# Substitutions in a nanobody designed against a FeoA-like protein

The target was the ferrous iron transporter FeoA-like domain-containing protein from Acidobacteriota.

Target sequence: MADSSTPVRLSQLRAGARARVHAADLAPEDTALLRAIGLTDRCVVRVCKAGEPCIVQVRATRIGLSGLVAGGIFVIPESLG

Starting nanobody sequence: QVKLEESGGGLVQAGGSLRLSCAASGSLSSIETVGWFRQAPGKEREFVADILWSSGSTYYADSVKGRFTIYRDNYKNTVYLQMNSLKPEDTAVYYCNADDLSSDLAYWGQGTQVTVSS

Backbone model:
């Protein structure tokens, strides 16, 4: 049985990984900012650079996230199922 | 449907250069990113460089920045990776990737081998 529905932290993904945003555990102002730029639940992201900063692509936009913010975003990896 | 074909790999001495090509066939109108990944024996696939299709904006992995250049040919639907100052650590199969994040589709080429001898 595939384990594709298990969320992981965005900060745990390697460059090139694709994942769908599942949930966020962040301060309200960070959550509001992310929602304003389109990084919402069910949104697909791709990691361009792991580490600090974590650079992700959302559609045609690249967003730099601190390690703390990336660590507070839970995602489901798409390429694993 | 998008189909990707890599070429330009080969054997080269350390310090040398190679240029990889990724030719795309099919419609690229929905593709957001085209880029390169590589996989060395016994290691996981890692990001090398990519280009946003709409803007031409590029991004590079830290390990290749300053040595590798990604660019596109507007007329051929082709993306190139110019690799200079090659090191044995660059030895890997290089894969072209095209991603449509809006429709959750990803396309991969067959890979081209790059071998850098010391």

All structures and binding effects described here were computed rather than measured.

## Binder CDR2 and CDR3

The first mutant carried I51F in CDR2 of the binder (residues are numbered sequentially along each chain). The starting design, which served as the initial reference, could not be placed reliably on the target, so I51 had no assignable contacts. The predicted call on I51F was worse binding. The mutant could not be placed either, leaving the loss unexplained, and I51 was retained.

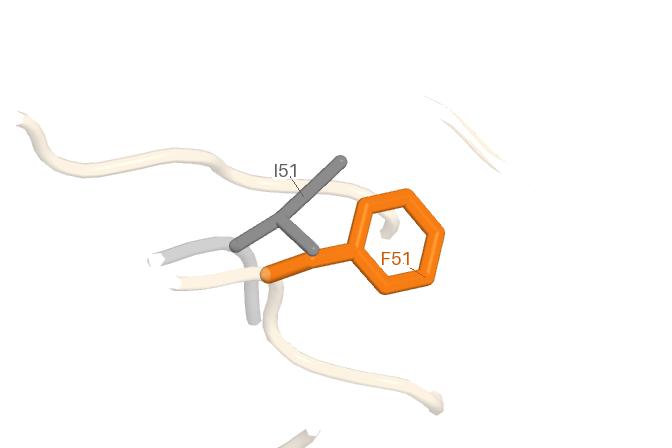
Close-up of I51F, with the old side chain gray and the new one orange; target residues, blue in the close-ups, are too distant to be drawn here. Each close-up shows one of several predicted models, with close polar atoms joined by dashes; only those that persist from model to model count as bonds in the text.

D100N/A106Q changed two CDR3 residues whose contacts in the starting design were likewise unknown. Scoring the pair suggested better binding to the target, and this mutant became the reference. The complex now had a credible model, in which binder Q106 lay against target R18 and hydrogen-bonded to target E78, while binder N100 only grazed R18. Q106 made the fuller contacts, but neither substitution was tested alone, so the gain belonged to the pair.

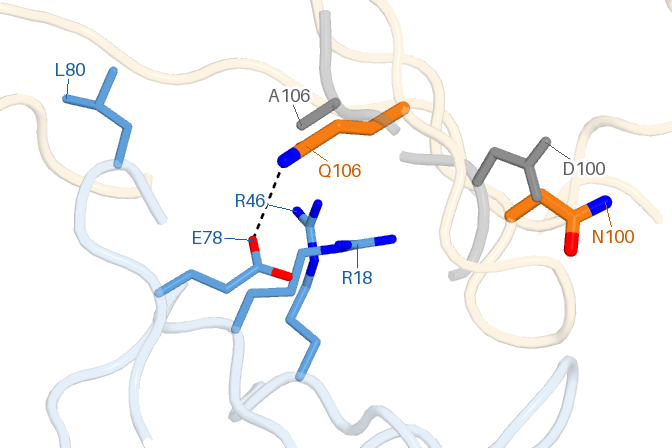
D100N/A106Q with target R18, R46, E78 and L80.

L105M replaced a CDR3 leucine that only brushed target R18. When it was introduced into the reference, predicted binding held about steady. Methionine made the same marginal contact, which suggested that exchanging these similarly sized nonpolar side chains mattered little to the target. The reference kept L105.

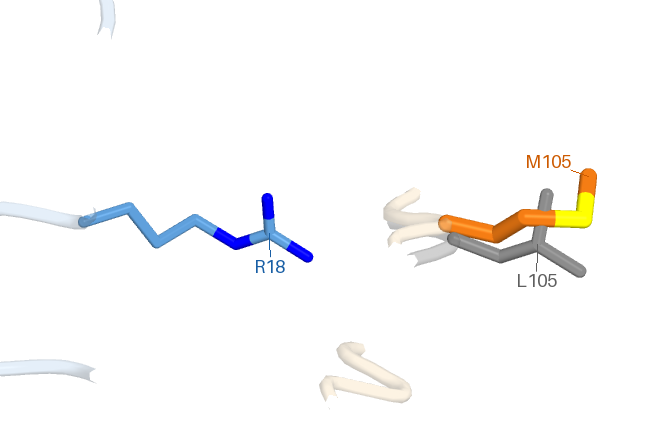
L105M beside target R18.

L101Y altered a CDR3 leucine nestled against target R18, V45, R46 and Q57. The modelled interaction with the target suffered severely, and L101 was kept. No reliable binding orientation emerged for the mutant. Leucine can fit against the hydrocarbon stems of arginine and glutamine, and the larger, rigid tyrosine ring probably overfilled that space.

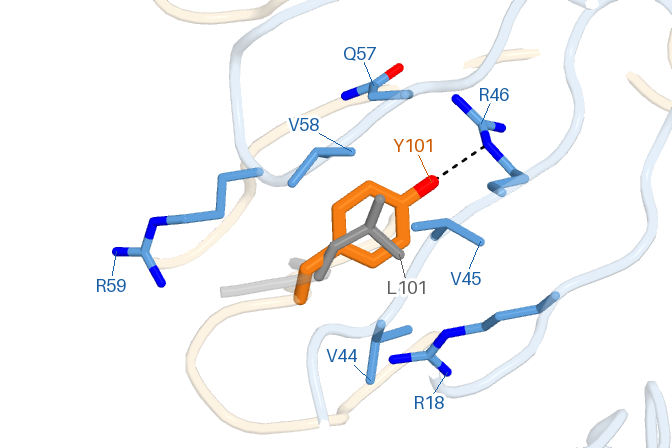
L101Y among target residues including R18, V45, R46 and Q57.

Q106R replaced the binder glutamine that rested on target R18 and hydrogen-bonded to E78. Set against the reference, the mutant was inferior in predicted binding and was dropped. R106 still lay against R18 and formed a hydrogen bond to the backbone of target G16, while binder L101 gained contact with target V44. However, the E78 bond was gone and the new positive charge sat near target R18 and R46, costs that probably outweighed the added contacts.

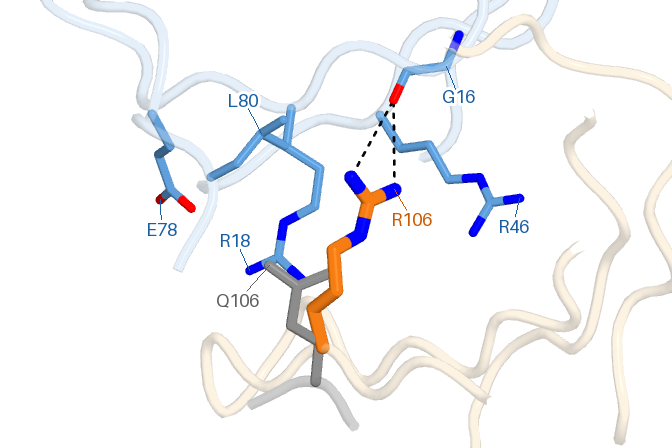
Q106R with target G16, R18, R46, E78 and L80.

## The loops facing target R59, A60 and R62

L52W changed a CDR2 leucine that lay against target A60 and R62. The computed verdict was worse binding, so the reference stood. The mutant had no dependable placement on the target, and a plausible reading was that the bulky indole ring crowded this part of the interface.

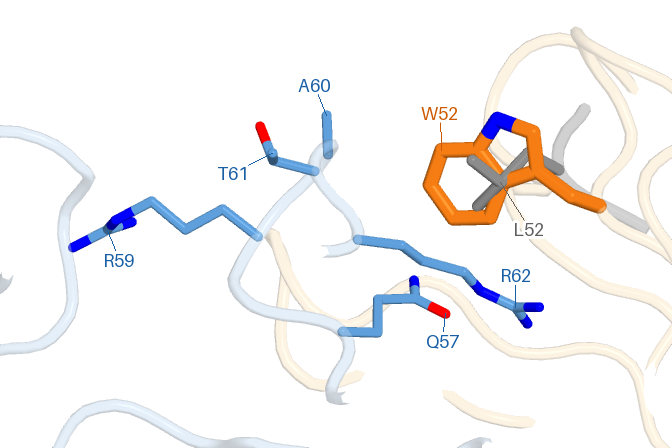
L52W with target Q57, R59, A60, T61 and R62.

E32T replaced a CDR1 glutamate in contact with target R59 and A60. Scoring suggested much poorer binding, and the substitution was discarded. The complex could no longer be modelled with confidence. Threonine is short, branched and neutral, so it probably lacked the reach to lie along R59 and gave up a charge suited to this basic surface.

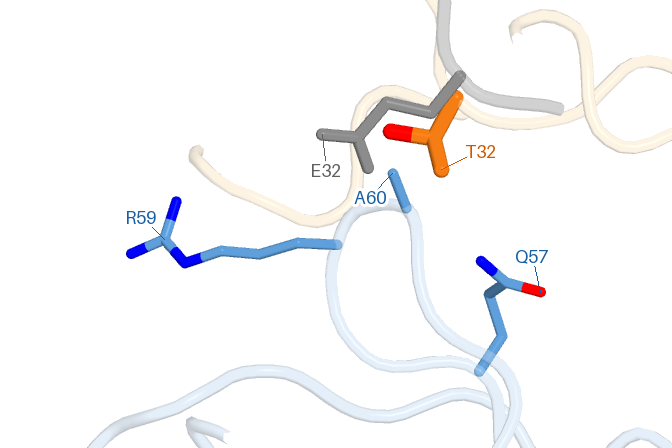
E32T with target Q57, R59 and A60.

S102P altered a CDR3 serine that made only glancing contact with target R59. With proline introduced into the reference, predicted binding declined, and S102 was retained. The mutant's orientation on the target was uncertain. So slight a contact hardly explained the loss, but proline restricts the backbone and lacks an amide hydrogen, and it may have distorted the loop beside binder L101.

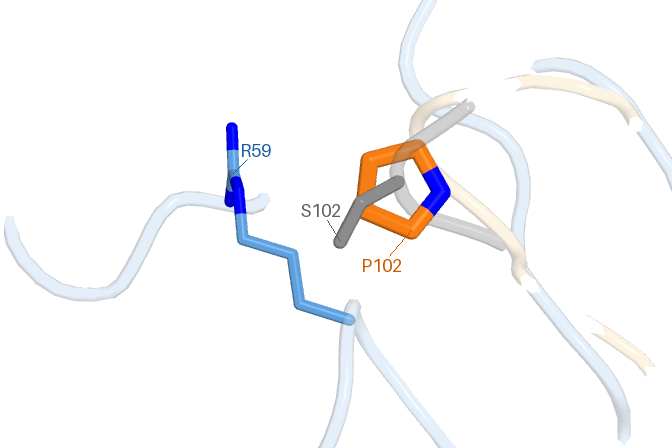
S102P, with the mutant laid onto the earlier design's pose, beside target R59.

L52A shortened the CDR2 side chain that touched target A60 and R62. The predicted interaction with the target benefited, and this mutant became the reference. A52 kept contact with R62 but not A60, while binder T33 exchanged its hydrogen bond to target Q57 for a packing contact. Together with the tryptophan result, this suggested that space was limited and that a small residue let the loops settle more comfortably.

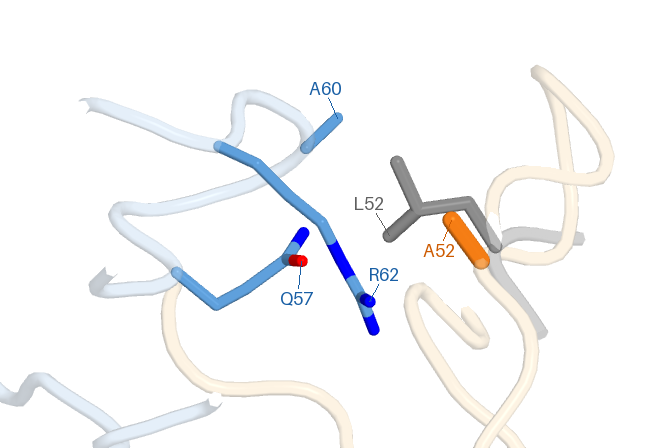
L52A with target Q57, A60 and R62.

E32T was then made in the A52 background, where the binder glutamate still lay against target R59 and A60. Compared with the reference, its computed binding was far inferior, and E32 stayed. This time the mutant could be placed, and T32 touched target Q57 instead of R59 and A60. This supported the inference that threonine could not cover the surface reached by glutamate.

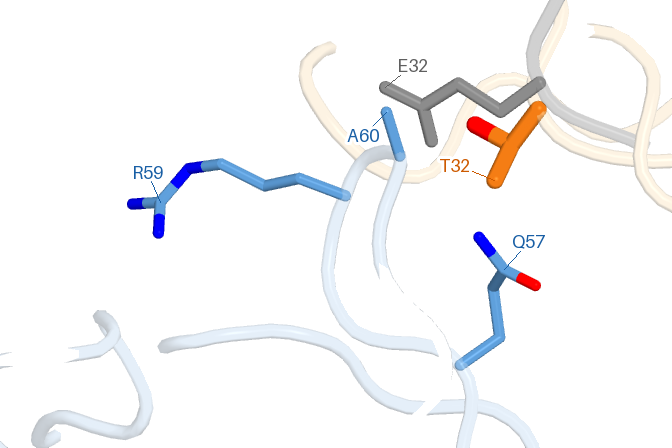
E32T shown with target residues Q57, R59 and A60.

## The target strands opposite CDR2 and CDR3

Y59E replaced a CDR2 tyrosine that spread across target C48, K49, I55 and R62. The predicted call was better binding, and Y59E was carried forward. Binder E59 touched only C48 and K49, so broader contact did not account for the gain. A negative charge near target K49 may have suited the site better than an aromatic ring, although no salt bridge was seen.

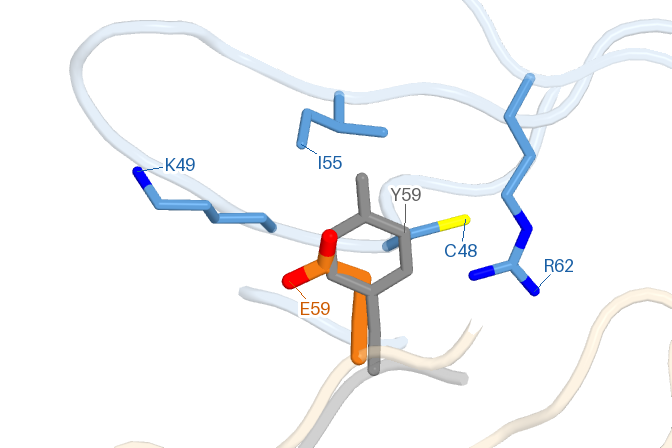
Binder Y59E with target C48, K49, I55 and R62.

L101G/Q106E changed two CDR3 positions. In the reference, L101 lay against target R18, R46 and Q57, and Q106 against R18. Scoring the pair pointed to much poorer binding, and neither substitution was kept. No trustworthy model of the complex resulted. Glycine removed the leucine side chain and may have loosened the loop, but its effect could not be separated from that of the new charge at binder position 106.

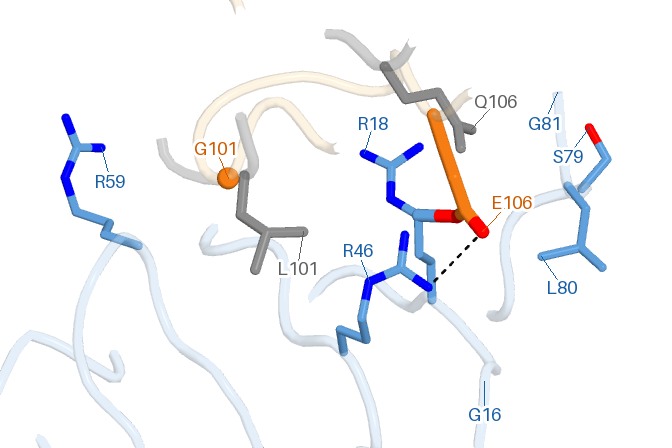
L101G/Q106E with target residues including G16, R18, R46 and R59.

L101I exchanged the same leucine, with its contacts to target R18, R46 and Q57, for its isomer. When this substitution entered the reference, modelled binding declined, so leucine remained. I101 touched target V44, R46 and Q57 but no longer R18, and target R46 gained a contact with binder T33 while losing its packing with binder D99. Branching nearer the backbone apparently rearranged the local fit, which suggested that shape mattered here as well as hydrophobicity.

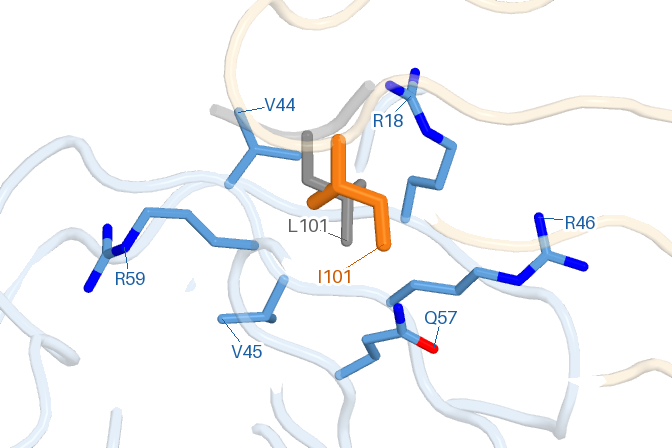
L101I with target R18, V44, V45, R46, Q57 and R59.

E59D shortened the CDR2 glutamate that rested on target C48 and K49. The predicted interaction suffered greatly, and E59 was retained. The mutant could not be positioned reliably. Because aspartate kept the charge, acidity alone was unlikely to explain the advantage of glutamate over tyrosine. The position probably also needed length, which both of those residues offered.

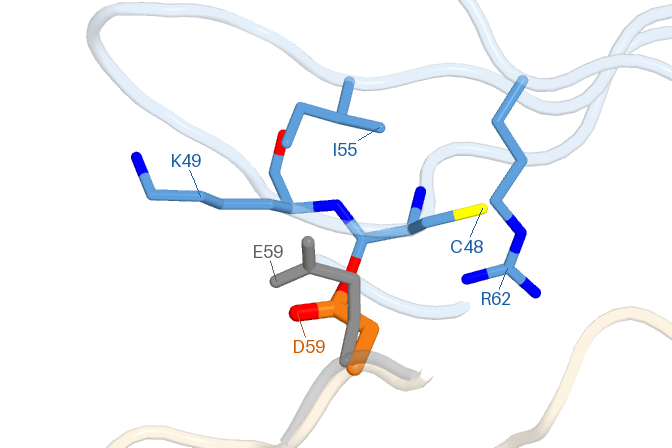
Binder E59D, laid onto the earlier design's pose, with target C48, K49, I55 and R62.

D104L replaced a CDR3 aspartate that formed salt bridges with target R18 and R20, touched V44 and sat near the like charge of E78. Set against the reference, the mutant was far inferior in predicted binding and was not adopted. Its placement on the target was unresolved. Leucine cannot pair with arginine through charge, and losing the salt bridges probably cost much more than was saved in repulsion from E78.

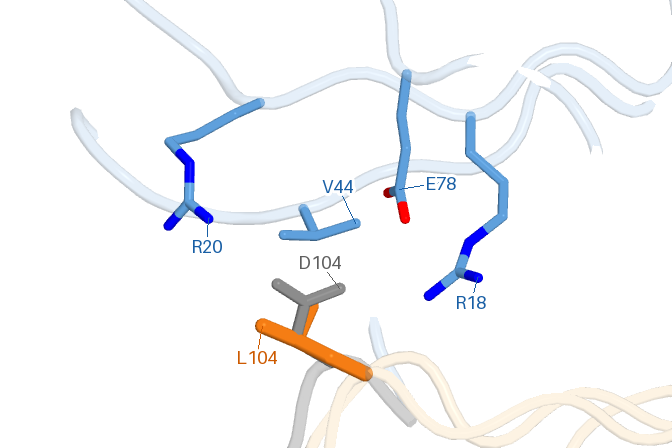
D104L with target R18, R20, V44 and E78.

## Around target R46 and R62

N97D changed a CDR3 asparagine that hydrogen-bonded to target R46. The computed call was better binding, making this mutant the reference. D97 formed a salt bridge with R46, which also gained a contact with binder T33. Packing was lost between binder F37 and target L80, binder D99 and target R46, and binder L101 and target R18. Aspartate added a complementary charge with almost no change in shape, which probably more than offset those losses.

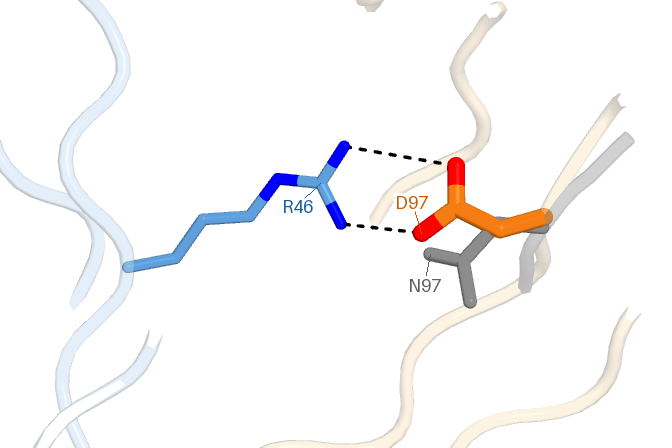
N97D beside target R46.

I51F/S57Q altered two CDR2 residues that each only skimmed target R62. Scoring suggested essentially unchanged binding, and the reference was left as it was. F51 remained at the margin of R62, whereas Q57 lay more fully against it. Since I51F alone had been unfavorable in the starting design, the two effects might have cancelled, but both could equally have been neutral in this background.

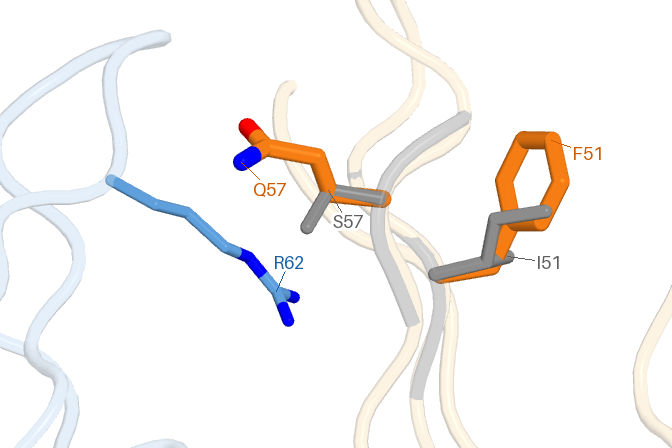
Binder I51F/S57Q beside target R62.

G35D/S102D changed a CDR1 glycine in faint contact with target R46 and the CDR3 serine that grazed target R59. When both were introduced into the reference, predicted binding fell sharply, and the pair was rejected. No well-defined complex was obtained. Aspartate may have lacked room where glycine had been, or the new charges may have repelled nearby binder acids, but neither substitution could be singled out.

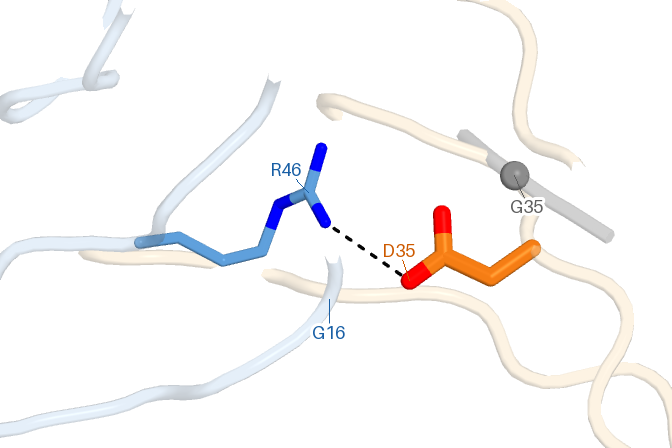
The G35D substitution with target G16 and R46.

D50E lengthened a CDR2 aspartate that lay against target R46 and formed salt bridges with both R46 and R62. The modelled interaction suffered heavily, and D50 was kept. E50 preserved both salt bridges, and its packing moved from R46 to target C48 and R62. These contacts did not explain so large a loss, though the extra methylene may have strained a closely fitted arrangement.

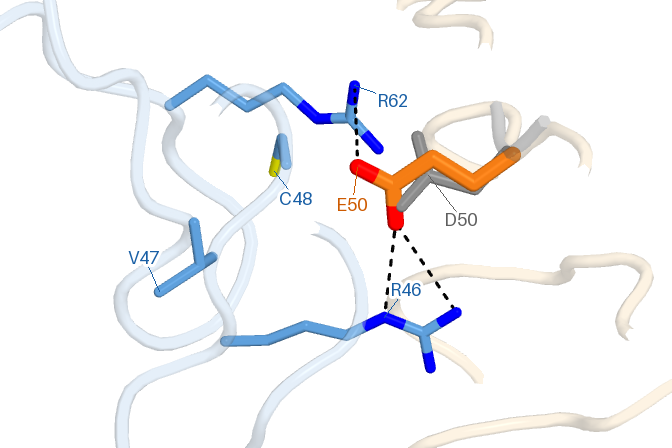
D50E with target R46, V47, C48 and R62.

## The interface as a whole

The best design overall was L52A/Y59E/N97D/D100N/A106Q. It was predicted to bind far better than the starting design, and its interface was modelled with confidence.

Final nanobody sequence: QVKLEESGGGLVQAGGSLRLSCAASGSLSSIETVGWFRQAPGKEREFVADIAWSSGSTEYADSVKGRFTIYRDNYKNTVYLQMNSLKPEDTAVYYCDADNLSSDLQYWGQGTQVTVSS

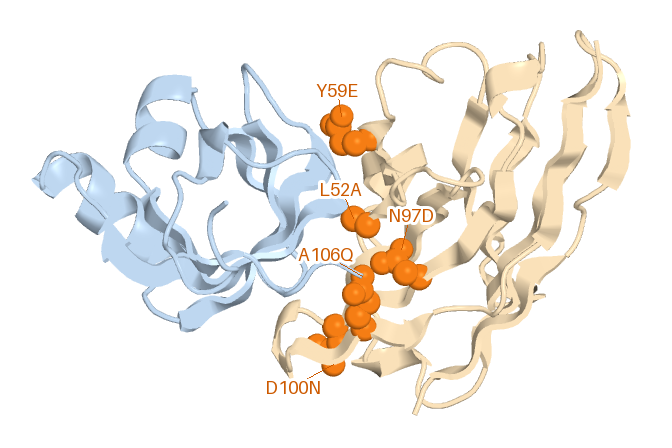
The whole final complex, with the target pale blue, the binder pale orange and the side chains that differ from the start as orange spheres.

The predictions favored a binder that met this arginine-rich surface with precisely placed acids. Target R46 formed salt bridges with binder D50, D97 and D99. D50 also paired with target R62, D99 with target R18, and binder D104 with target R18 and R20. The binder framework contributed as well, with E44 bridging to target R14, F37 resting on target G16, and F47 on target A15 and G16.

Side-chain length appeared to matter alongside charge. The models preferred aspartate at binder position 50, but glutamate at position 59, against target C48 and K49. They also preferred glutamate to threonine at binder position 32, which lay along target R59 and A60 and hydrogen-bonded through its backbone to target Q57. Among uncharged binder residues, they favored leucine at 101 against target R46 and Q57, a small alanine at 52 against target R62, and glutamine at 106 against target R18, introduced together with N100.

The predictions argued against large aromatic residues at binder positions 52 and 101, branching near the backbone at 32 and 101, proline at 102, a nonpolar replacement for D104, and a positive charge at 106. Adding acids at 35 and 102 together was also strongly disfavored. Negative charge was expected to help where the side chain had the room and the right length to meet a basic residue of the target.